The target is an Rrf2 family transcriptional regulator from unclassified Candidatus Riflebacteria, possibly just one domain of the protein. The site was largely helical, with small hydrophobic side chains lying near acidic ones, flanked by loops and the N-terminus. The binder was a 125-residue nanobody, numbered here sequentially along the chain. All the structures and binding outcomes below came from computation, and none was measured.

Target sequence: MFMKISTRSRYGLRIMVELAQNAGKGLISAETIAKKQEISEKYIHLLVGPLISAGLVRAVRGAQGGYEIARSSDNISALDVIAAIEGKTEPAPCLGQKFTCSRETDCATQDLWKTLASAVDNVLADCTLTSLMYRHRSKQEAAITYQI

Starting nanobody: EVQLVESGGGLVQPGGSLRLSCAASGVTSDRNRMGWFRQAPGKGREFVATHLQLPNSERTNYADSVKGRFTISRDNAGNSVYLQMNSLRAEDTAVYYCLFISFGYGVGGNSYVYWGQGTQVTVSS

The predicted pose of the binder on its target:
């Protein structure tokens, strides 16, 4: 019933905020991201693939390789990150732009889902990585004092 | 099947202009991002410009290096994106790639990412 924010999407956003904070300071390794964000290095490798495919992360190969943000944090939204993490990278579009291709639903149910999806999309599209960087720092400082 | 076809590249002198086009076929979407990335010889692919289309909003973004010189735009149907490149410089020489992302409805909906084959832009005296 309620929309769920997946662990993948939460970690994807944390990876992107880390890359945004490191912008202009050179490449950052999966190992360093793993240490700073307390996410397994293996899981980071799983998540950066979709992010690279969506043009959000640039990878450089080699011994001095690593990751960097592909464009300014002002130009990347939570919508971009969540869509990359939760979406498919294979070309398999559903014709007709429907919510579910296999479900038999009436037009009113489909209209409701479209309206909800549009509202969610607008909120996520307005949420830039820059705004998340500021919000993240504020909540971490508050969480240290708040969680007791 | 989805296909992206770039066109409009070519040779131009510094200070000149070119207009790139990218047509997406085989897809209909009112929720997508189209954009341009470029790759110069020996360098990684870098962001140039994007246009986000949602049912009730849109947003354009540019790399700092092209702001004020390049303009991204769409046709009325939203299936084509254009990049008007003015005041071209030698550093704009690259292969320009079109990006198309269709967004699925809601969190966890299917999204699809497509890249074009690229079109060469050469700025030389």
């Amino acid at each position: 019933m309620f929309m769920k924010i997946s662990t993948r999407s939460r970690y994807g956003l944390r990876i992107m905020v880390e890359l945004a904070q490191n912008a202009g300071k050179g490449l950052i390794s999966a190992e360093t991201i793993a240490k700073k964000q307390e996410i397994s290095e293996k899981y980071i490798h799983l998540l950066v693939g979709p992010l690279i495919s969506a043009g959000l992360v640039r990878a450089v190969r080699g011994a001095q390789g690593g990751y960097e943000i592909a464009r300014s944090s002002d130009n990347i939204s939570a919508l971009d990150v969540i869509a990359a993490i939760e979406g498919k990278t294979e070309p398999a579009p559903c014709l007709g732009q429907k919510f579910t291709c296999s479900r038999e639903t009436d037009c009113a149910t489909q209209d409701l889902w479209k309206t909800l999806a549009s509202a969610v999309d607008n909120v996520l599209a307005d949420c830039t990585l820059t705004s998340l960087m500021y919000r993240h720092r504020s909540k971490q400082e508050a969480a240290i004092t708040y969680q007791i | 099947e989805v296909q992206l076809v770039e066109s409009g590249g070519g040779l131009v002198q510094p200070g000149g202009s070119l207009r790139l086009s990218c047509a997406a076929s085989g897809v209909t979407s009112d929720r997508n991002r189209m954009g341009w990335f470029r790759q110069a010889p020996g360098k990684g692919r870098e962001f140039v410009a994007t246009h986000l289309q949602l049912p009730n909003s849109e947003r354009t973004n540019y790399a700092d290096s092209v702001k004020g010189r390049f303009t991204i735009s769409r046709d009325n149907a939203g299936n084509s994106v254009y990049l008007q490149m003015n005041s071209l410089r030698a550093e704009d020489t690259a292969v320009y790639y079109c990006l198309f992302i269709s967004f699925g409805y809601g969190v966890g909906g299917n999204s699809y990412v497509y890249w074009g084959q690229g079109t060469q832009v050469t700025v030389s005296s």

Target residues are labelled as such, and all others belong to the binder. At the start, Arg31, Arg33 and Arg59 formed salt bridges with target Asp121, Asp80 and Asp126, respectively, while Phe103 rested on target Leu79 and Ala83. Each variant was made from the best design so far and compared with it.

With Ser29→Glu/Ser111→Gly introduced, predicted affinity held steady. Position 29 in CDR1 went from grazing target Gln97 to making no stable contact. In CDR3, Ser111 had packed against target Ala83 and shared a backbone hydrogen bond with target Lys88, whereas glycine only brushed target Gly87. Neither serine seemed essential, and the starting design stayed.

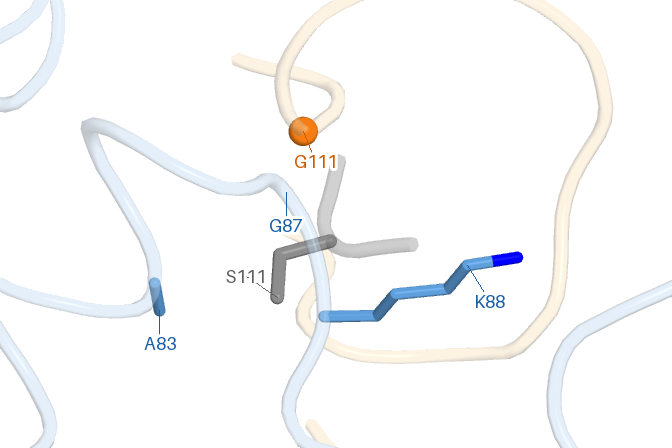
Ser111→Gly near target Ala83, Gly87 and Lys88, with the old side chain gray, the new one orange and target residues blue. Dashes in these pictures mark polar contacts in a single prediction; the description keeps to bonds found in a majority of the models.

The model suggested that Arg31→His, in CDR1, left recognition about the same. The salt bridge to target Asp121 gave way to hydrogen bonds and packing with target Ser118 and Asp121, apparently an even trade. It was not kept.

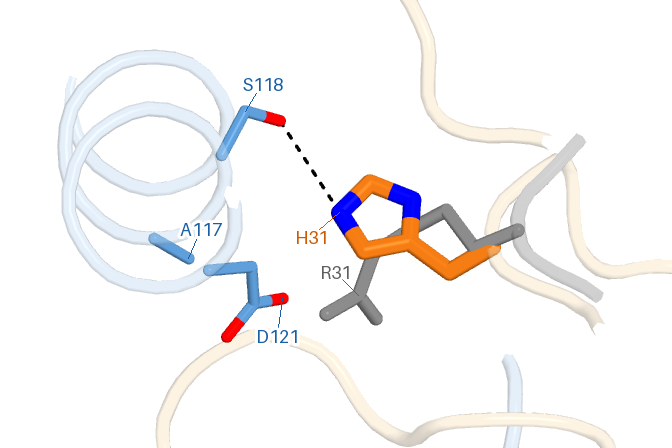
Arg31→His with target Ala117, Ser118 and Asp121.

The Thr28→His/Ser111→His change was neutral for predicted binding and was also set aside. Thr28 in CDR1 had skimmed target Gln97, while histidine lay against target Cys94 and bonded backbone to backbone with target Leu95. His111 preserved the serine's contacts. Extra contacts did not amount to a gain.

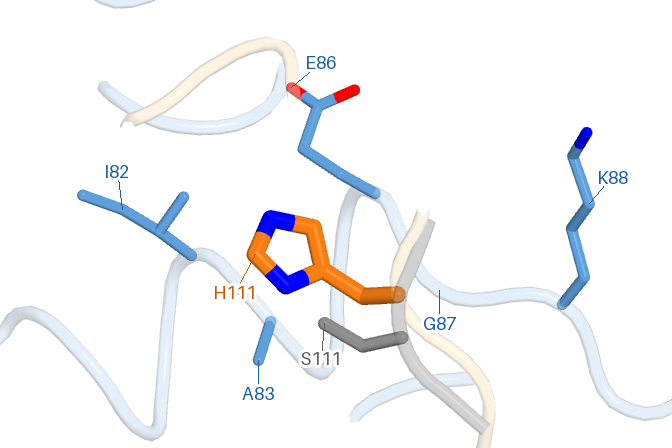
Ser111→His with target Ala83, Gly87 and Lys88.

Predicted affinity for the Gly108→Arg/Tyr112→Asn variant, both in CDR3, went up, making it the best design so far. Tyr112 had packed on target Lys88 and Ala92. In a shifted pose, the smaller, polar asparagine hydrogen-bonded to the backbone of target Ala83 and sat against target Gly87, while Ser111 lost its contacts. Gly108 had grazed target Glu86, and arginine found no steady partner. Asparagine may suit this exposed backbone, but the two substitutions were not separated.

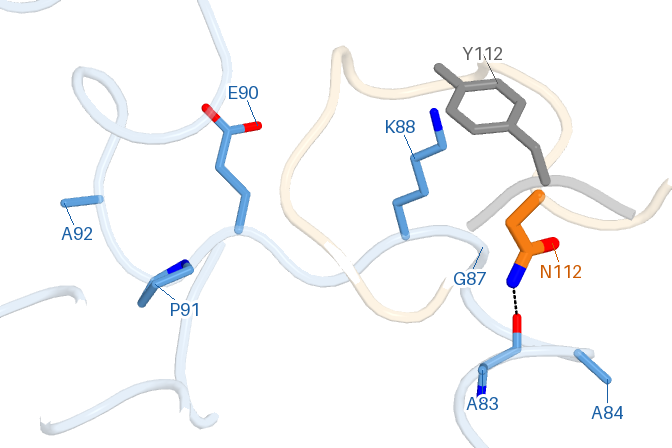
Tyr112→Asn with target Ala83, Gly87, Lys88 and Ala92.

With Val107→Ile in CDR3, computed affinity fell, so valine stayed. Valine had no stable contact at this stage, and isoleucine reached target Met3 and Ile5. However, the pose moved, Ile101 left target Ala54, and Asn112 lost its hold. The new hydrophobic packing probably cost more than it returned.

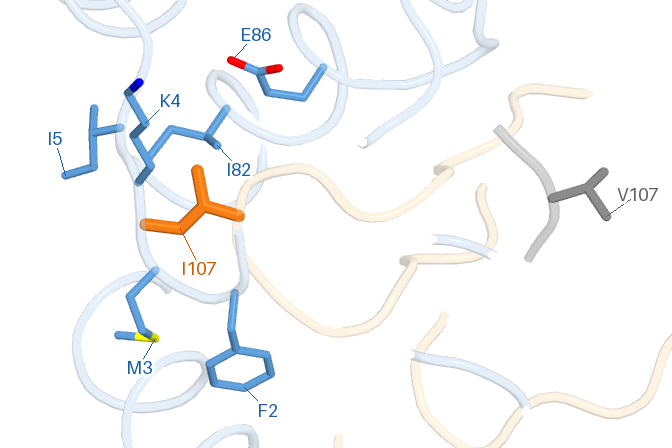
Val107→Ile with target Met3 and Ile5, the old binder laid onto the new pose.

Asn112→Thr hindered recognition in the model and was dropped. The pose shifted, and threonine only grazed target Lys88, giving up the contacts with target Ala83 and Gly87. A shorter, branched side chain presumably could not reach the backbone as the amide had.

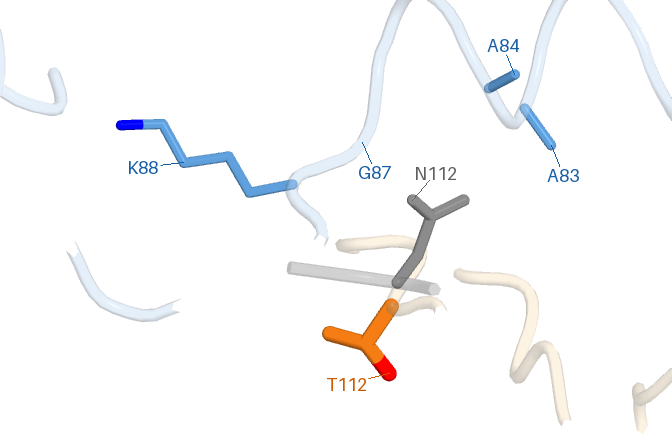
Asn112→Thr with target Ala83, Gly87 and Lys88.

The Arg31→Tyr/Asn112→Tyr change hurt predicted binding badly and was discarded. It replaced the polar partners of target Asp121 and Ala83 with bulky rings, but no reliable pose emerged to show which mattered.

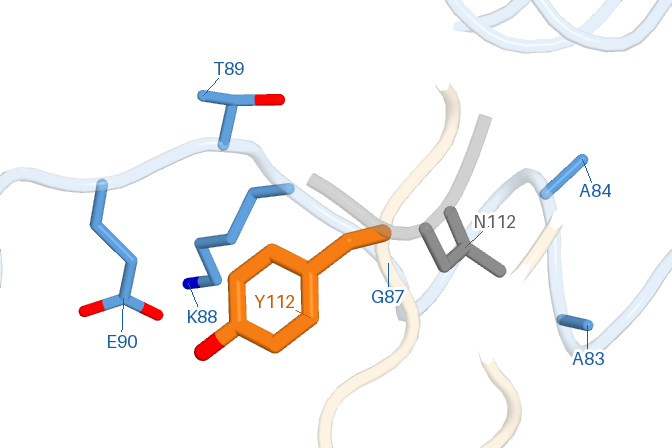
Asn112→Tyr with target Ala83, Gly87 and Lys88.

Predicted affinity for the Ile101→Gly variant, in CDR3, went down sharply, so isoleucine remained. It had covered target Ala54, which glycine could not do, and Asn112 also lost its hydrogen bond. New contacts elsewhere did not compensate. The large hydrophobic side chain likely both filled the interface and steadied the loop.

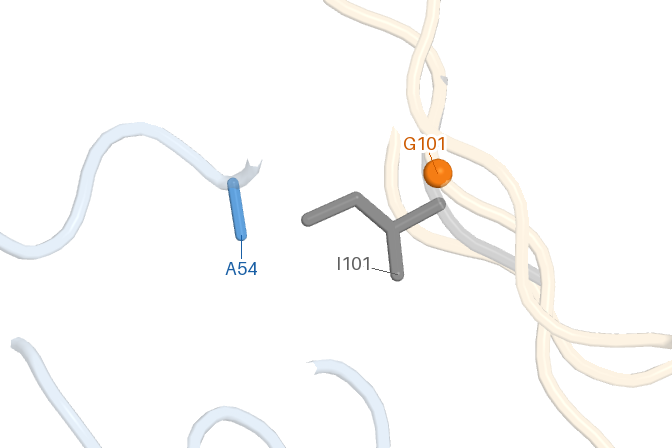
Ile101→Gly with target Ala54.

With Asn110→Gly in CDR3, modelled affinity rose, and this became the best design so far. Asparagine had made no lasting contact, and glycine only brushed target Ala83, Glu86, Gly87 and Thr89. The pose shifted, however: Val107 met target Met3 and Lys4, and Ser111 bonded backbone to backbone with target Ala83, while Asn112 gave up its earlier contacts. Glycine's small size and flexibility probably let the loop settle differently.

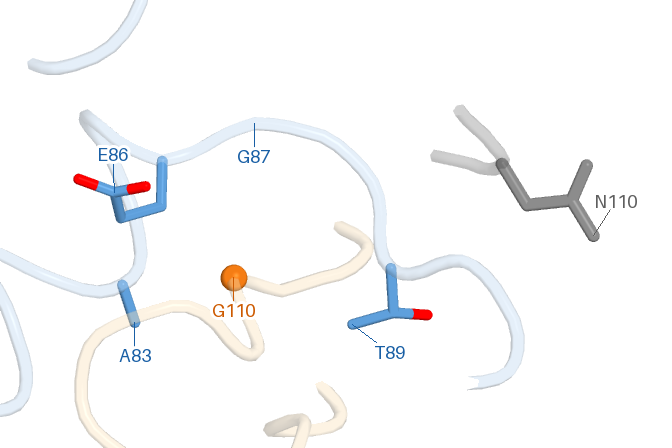
Asn110→Gly with target Ala83, Glu86, Gly87 and Thr89, the old binder laid onto the new pose.

The model suggested that Leu52→Phe/Ser57→Thr, both in CDR2, enhanced recognition, and the pair was carried forward. Leucine had hardly reached target Ala125, whereas phenylalanine packed against both it and target Leu79. Position 57 lost a faint contact with target Asn122. A ring filling out this hydrophobic patch is the likelier explanation, though neither substitution was tested alone.

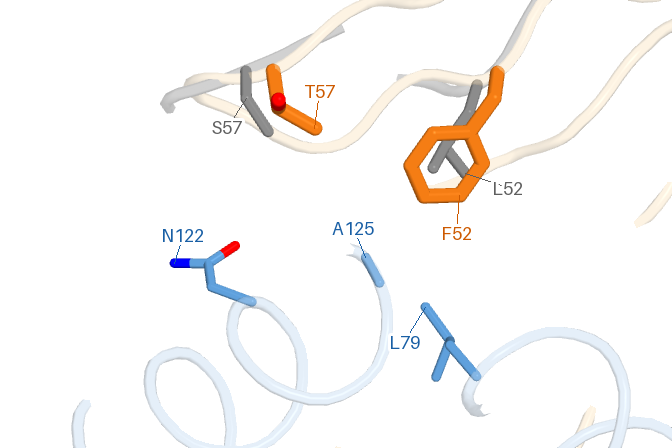
Leu52→Phe/Ser57→Thr with target Leu79, Asn122 and Ala125.

The Gly104→Arg/Gly110→Phe change greatly weakened predicted binding and was not adopted. Both CDR3 glycines had lain lightly against the target, Gly104 by target Thr89 and Asp121, and Gly110 by target Ala83 and the loop beyond. Large side chains may not have fitted, but the pose was too uncertain to tell.

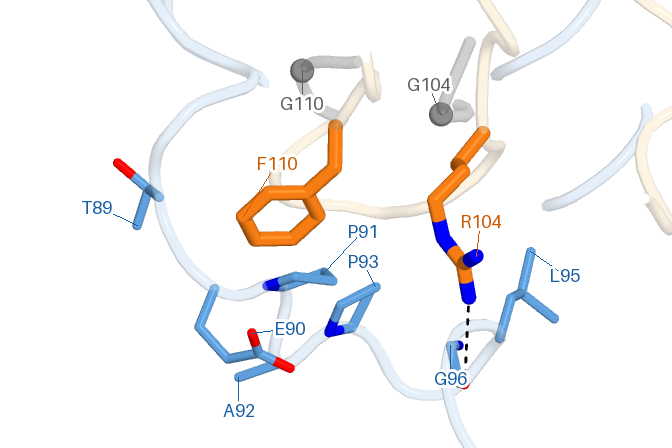
Gly104→Arg/Gly110→Phe with target Thr89, Glu90, Pro91 and Ala92.

Predicted affinity for the Arg31→Tyr/Asn112→Glu variant went down steeply, and it was dropped. Tyr31 hydrogen-bonded to and packed on target Asp121, without the salt bridge. Asn112 had by now been hydrogen-bonding to target Thr89, backbone included, while glutamate only lay against target Lys88. Phe52 also lost target Ala125, and Ile101 lost target Ala54. Either substitution could have been responsible.

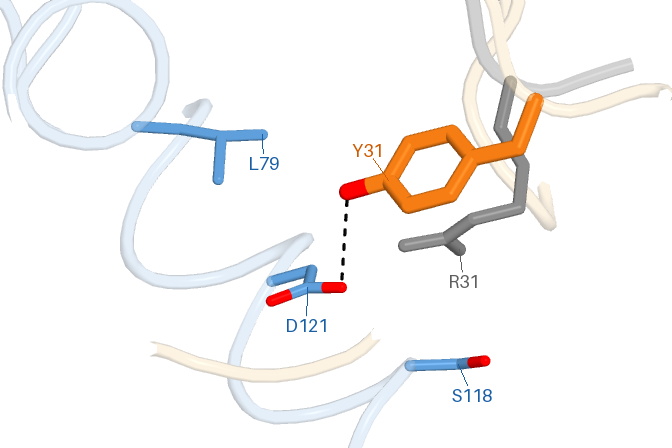
Arg31→Tyr with target Leu79, Ser118 and Asp121.

With Phe52→Val/Gly104→Thr introduced, computed affinity fell a long way, so both original residues stayed. Valine offers less surface for target Leu79 and Ala125, and threonine could restrict the loop near target Thr89. Without a dependable pose, both explanations remained guesses.

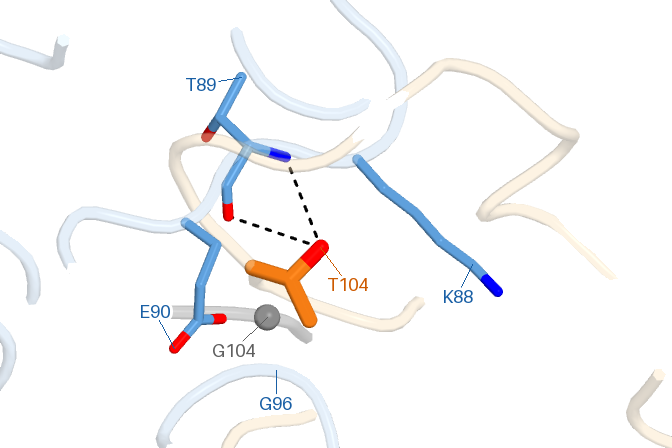
Gly104→Thr with target Lys88, Thr89 and Glu90.

Val107→Phe/Gly110→Tyr strongly hindered recognition in the model and was left behind. Valine had packed on target Phe2, Met3 and Ile5. Phenylalanine spread further, reaching target Ile82, Val120 and Leu124, and Tyr110 turned glycine's light touch into a backbone bond with target Gly87. Yet Arg108 lost its hydrogen bond to the backbone of target Lys4, and Ser111 its backbone pairing with target Ala83. The added bulk plausibly displaced the loop.

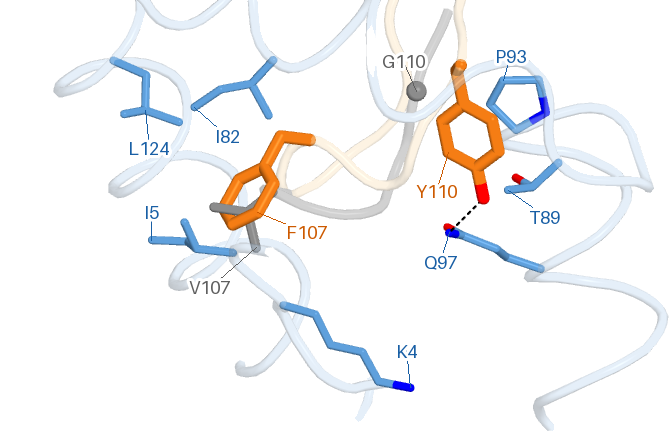
Val107→Phe/Gly110→Tyr with target Lys4, Ile5, Ile82, Thr89 and Leu124.

The Ser111→Ala change was neutral for predicted binding, and serine was retained. Alanine kept the backbone bonds to target Ala83 and Gly87 and the packing on target Ala83, losing only the side-chain hydrogen bond. The hydroxyl therefore looked dispensable.

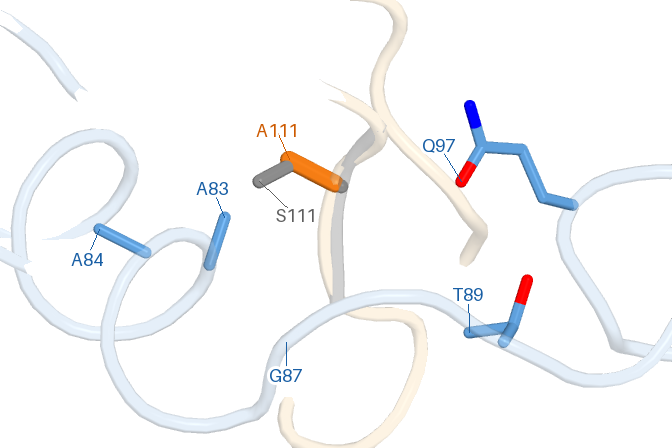
Ser111→Ala with target Ala83 and Gly87.

Predicted affinity for the Ser111→Arg/Asn112→Val variant dropped heavily, and it was not kept. Arginine may have crowded target Ala83 and Gly87, and valine's side chain cannot hydrogen-bond to target Thr89. No trustworthy pose was available to check either idea.

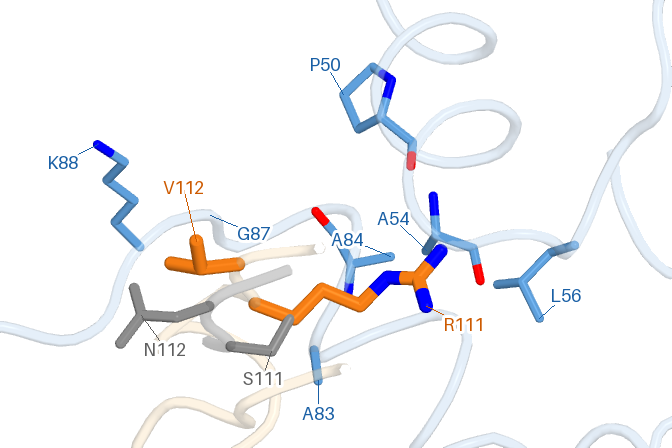
Ser111→Arg/Asn112→Val with target Ala83, Gly87 and Lys88, the variant laid onto the earlier design's pose.

With Tyr105→Trp/Ser111→Thr introduced, modelled affinity fell sharply, and this pair was discarded too. Tyr105 in CDR3 had rested on target Lys114 and Ala117, and Ser111 against target Ala83. Both replacements were larger, but with no credible pose the cause stayed open.

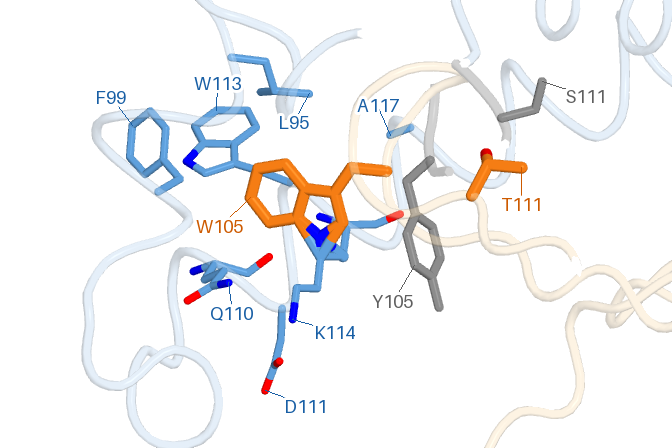
Tyr105→Trp/Ser111→Thr with target Trp113, Lys114 and Ala117.

The best design overall carried Leu52→Phe/Ser57→Thr/Gly108→Arg/Asn110→Gly/Tyr112→Asn. Its predicted binding was far better than that of the starting nanobody, and its interface was modelled with confidence.

Final sequence: EVQLVESGGGLVQPGGSLRLSCAASGVTSDRNRMGWFRQAPGKGREFVATHFQLPNTERTNYADSVKGRFTISRDNAGNSVYLQMNSLRAEDTAVYYCLFISFGYGVRGGSNVYWGQGTQVTVSS

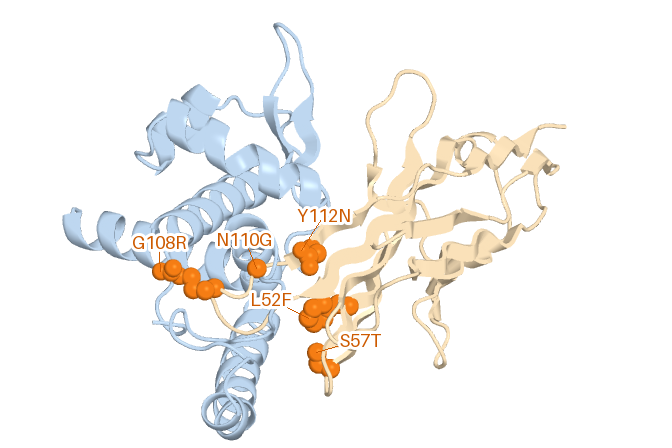
The final complex, with the target pale blue, the binder pale orange and the side chains that differ from the start as orange spheres.

For this target, the predictions favor a hydrophobic center with charged partners around it. Phe52, Leu54 and Phe103 covered target Leu79 and its neighbors, while Ile101 and Val113 covered target Ala54. Arg31, Arg33 and Arg59 paired with the target aspartates, although histidine served about as well at 31. Framework residues Phe37, Phe47, Asn61 and Trp115 added contacts but were never varied.

In CDR3, the predictions favor close approach to the target's backbone: glycine at 110, serine or alanine at 111, and asparagine at 112, with valine at 107 against the target's N-terminus. They argue against stripping the side chain from 101, putting threonine at 112 or enlarging 107, even when that adds contacts. Larger residues at 104, 105 and 110, and tyrosine at 31, also deserve caution, though they fared poorly only alongside other substitutions.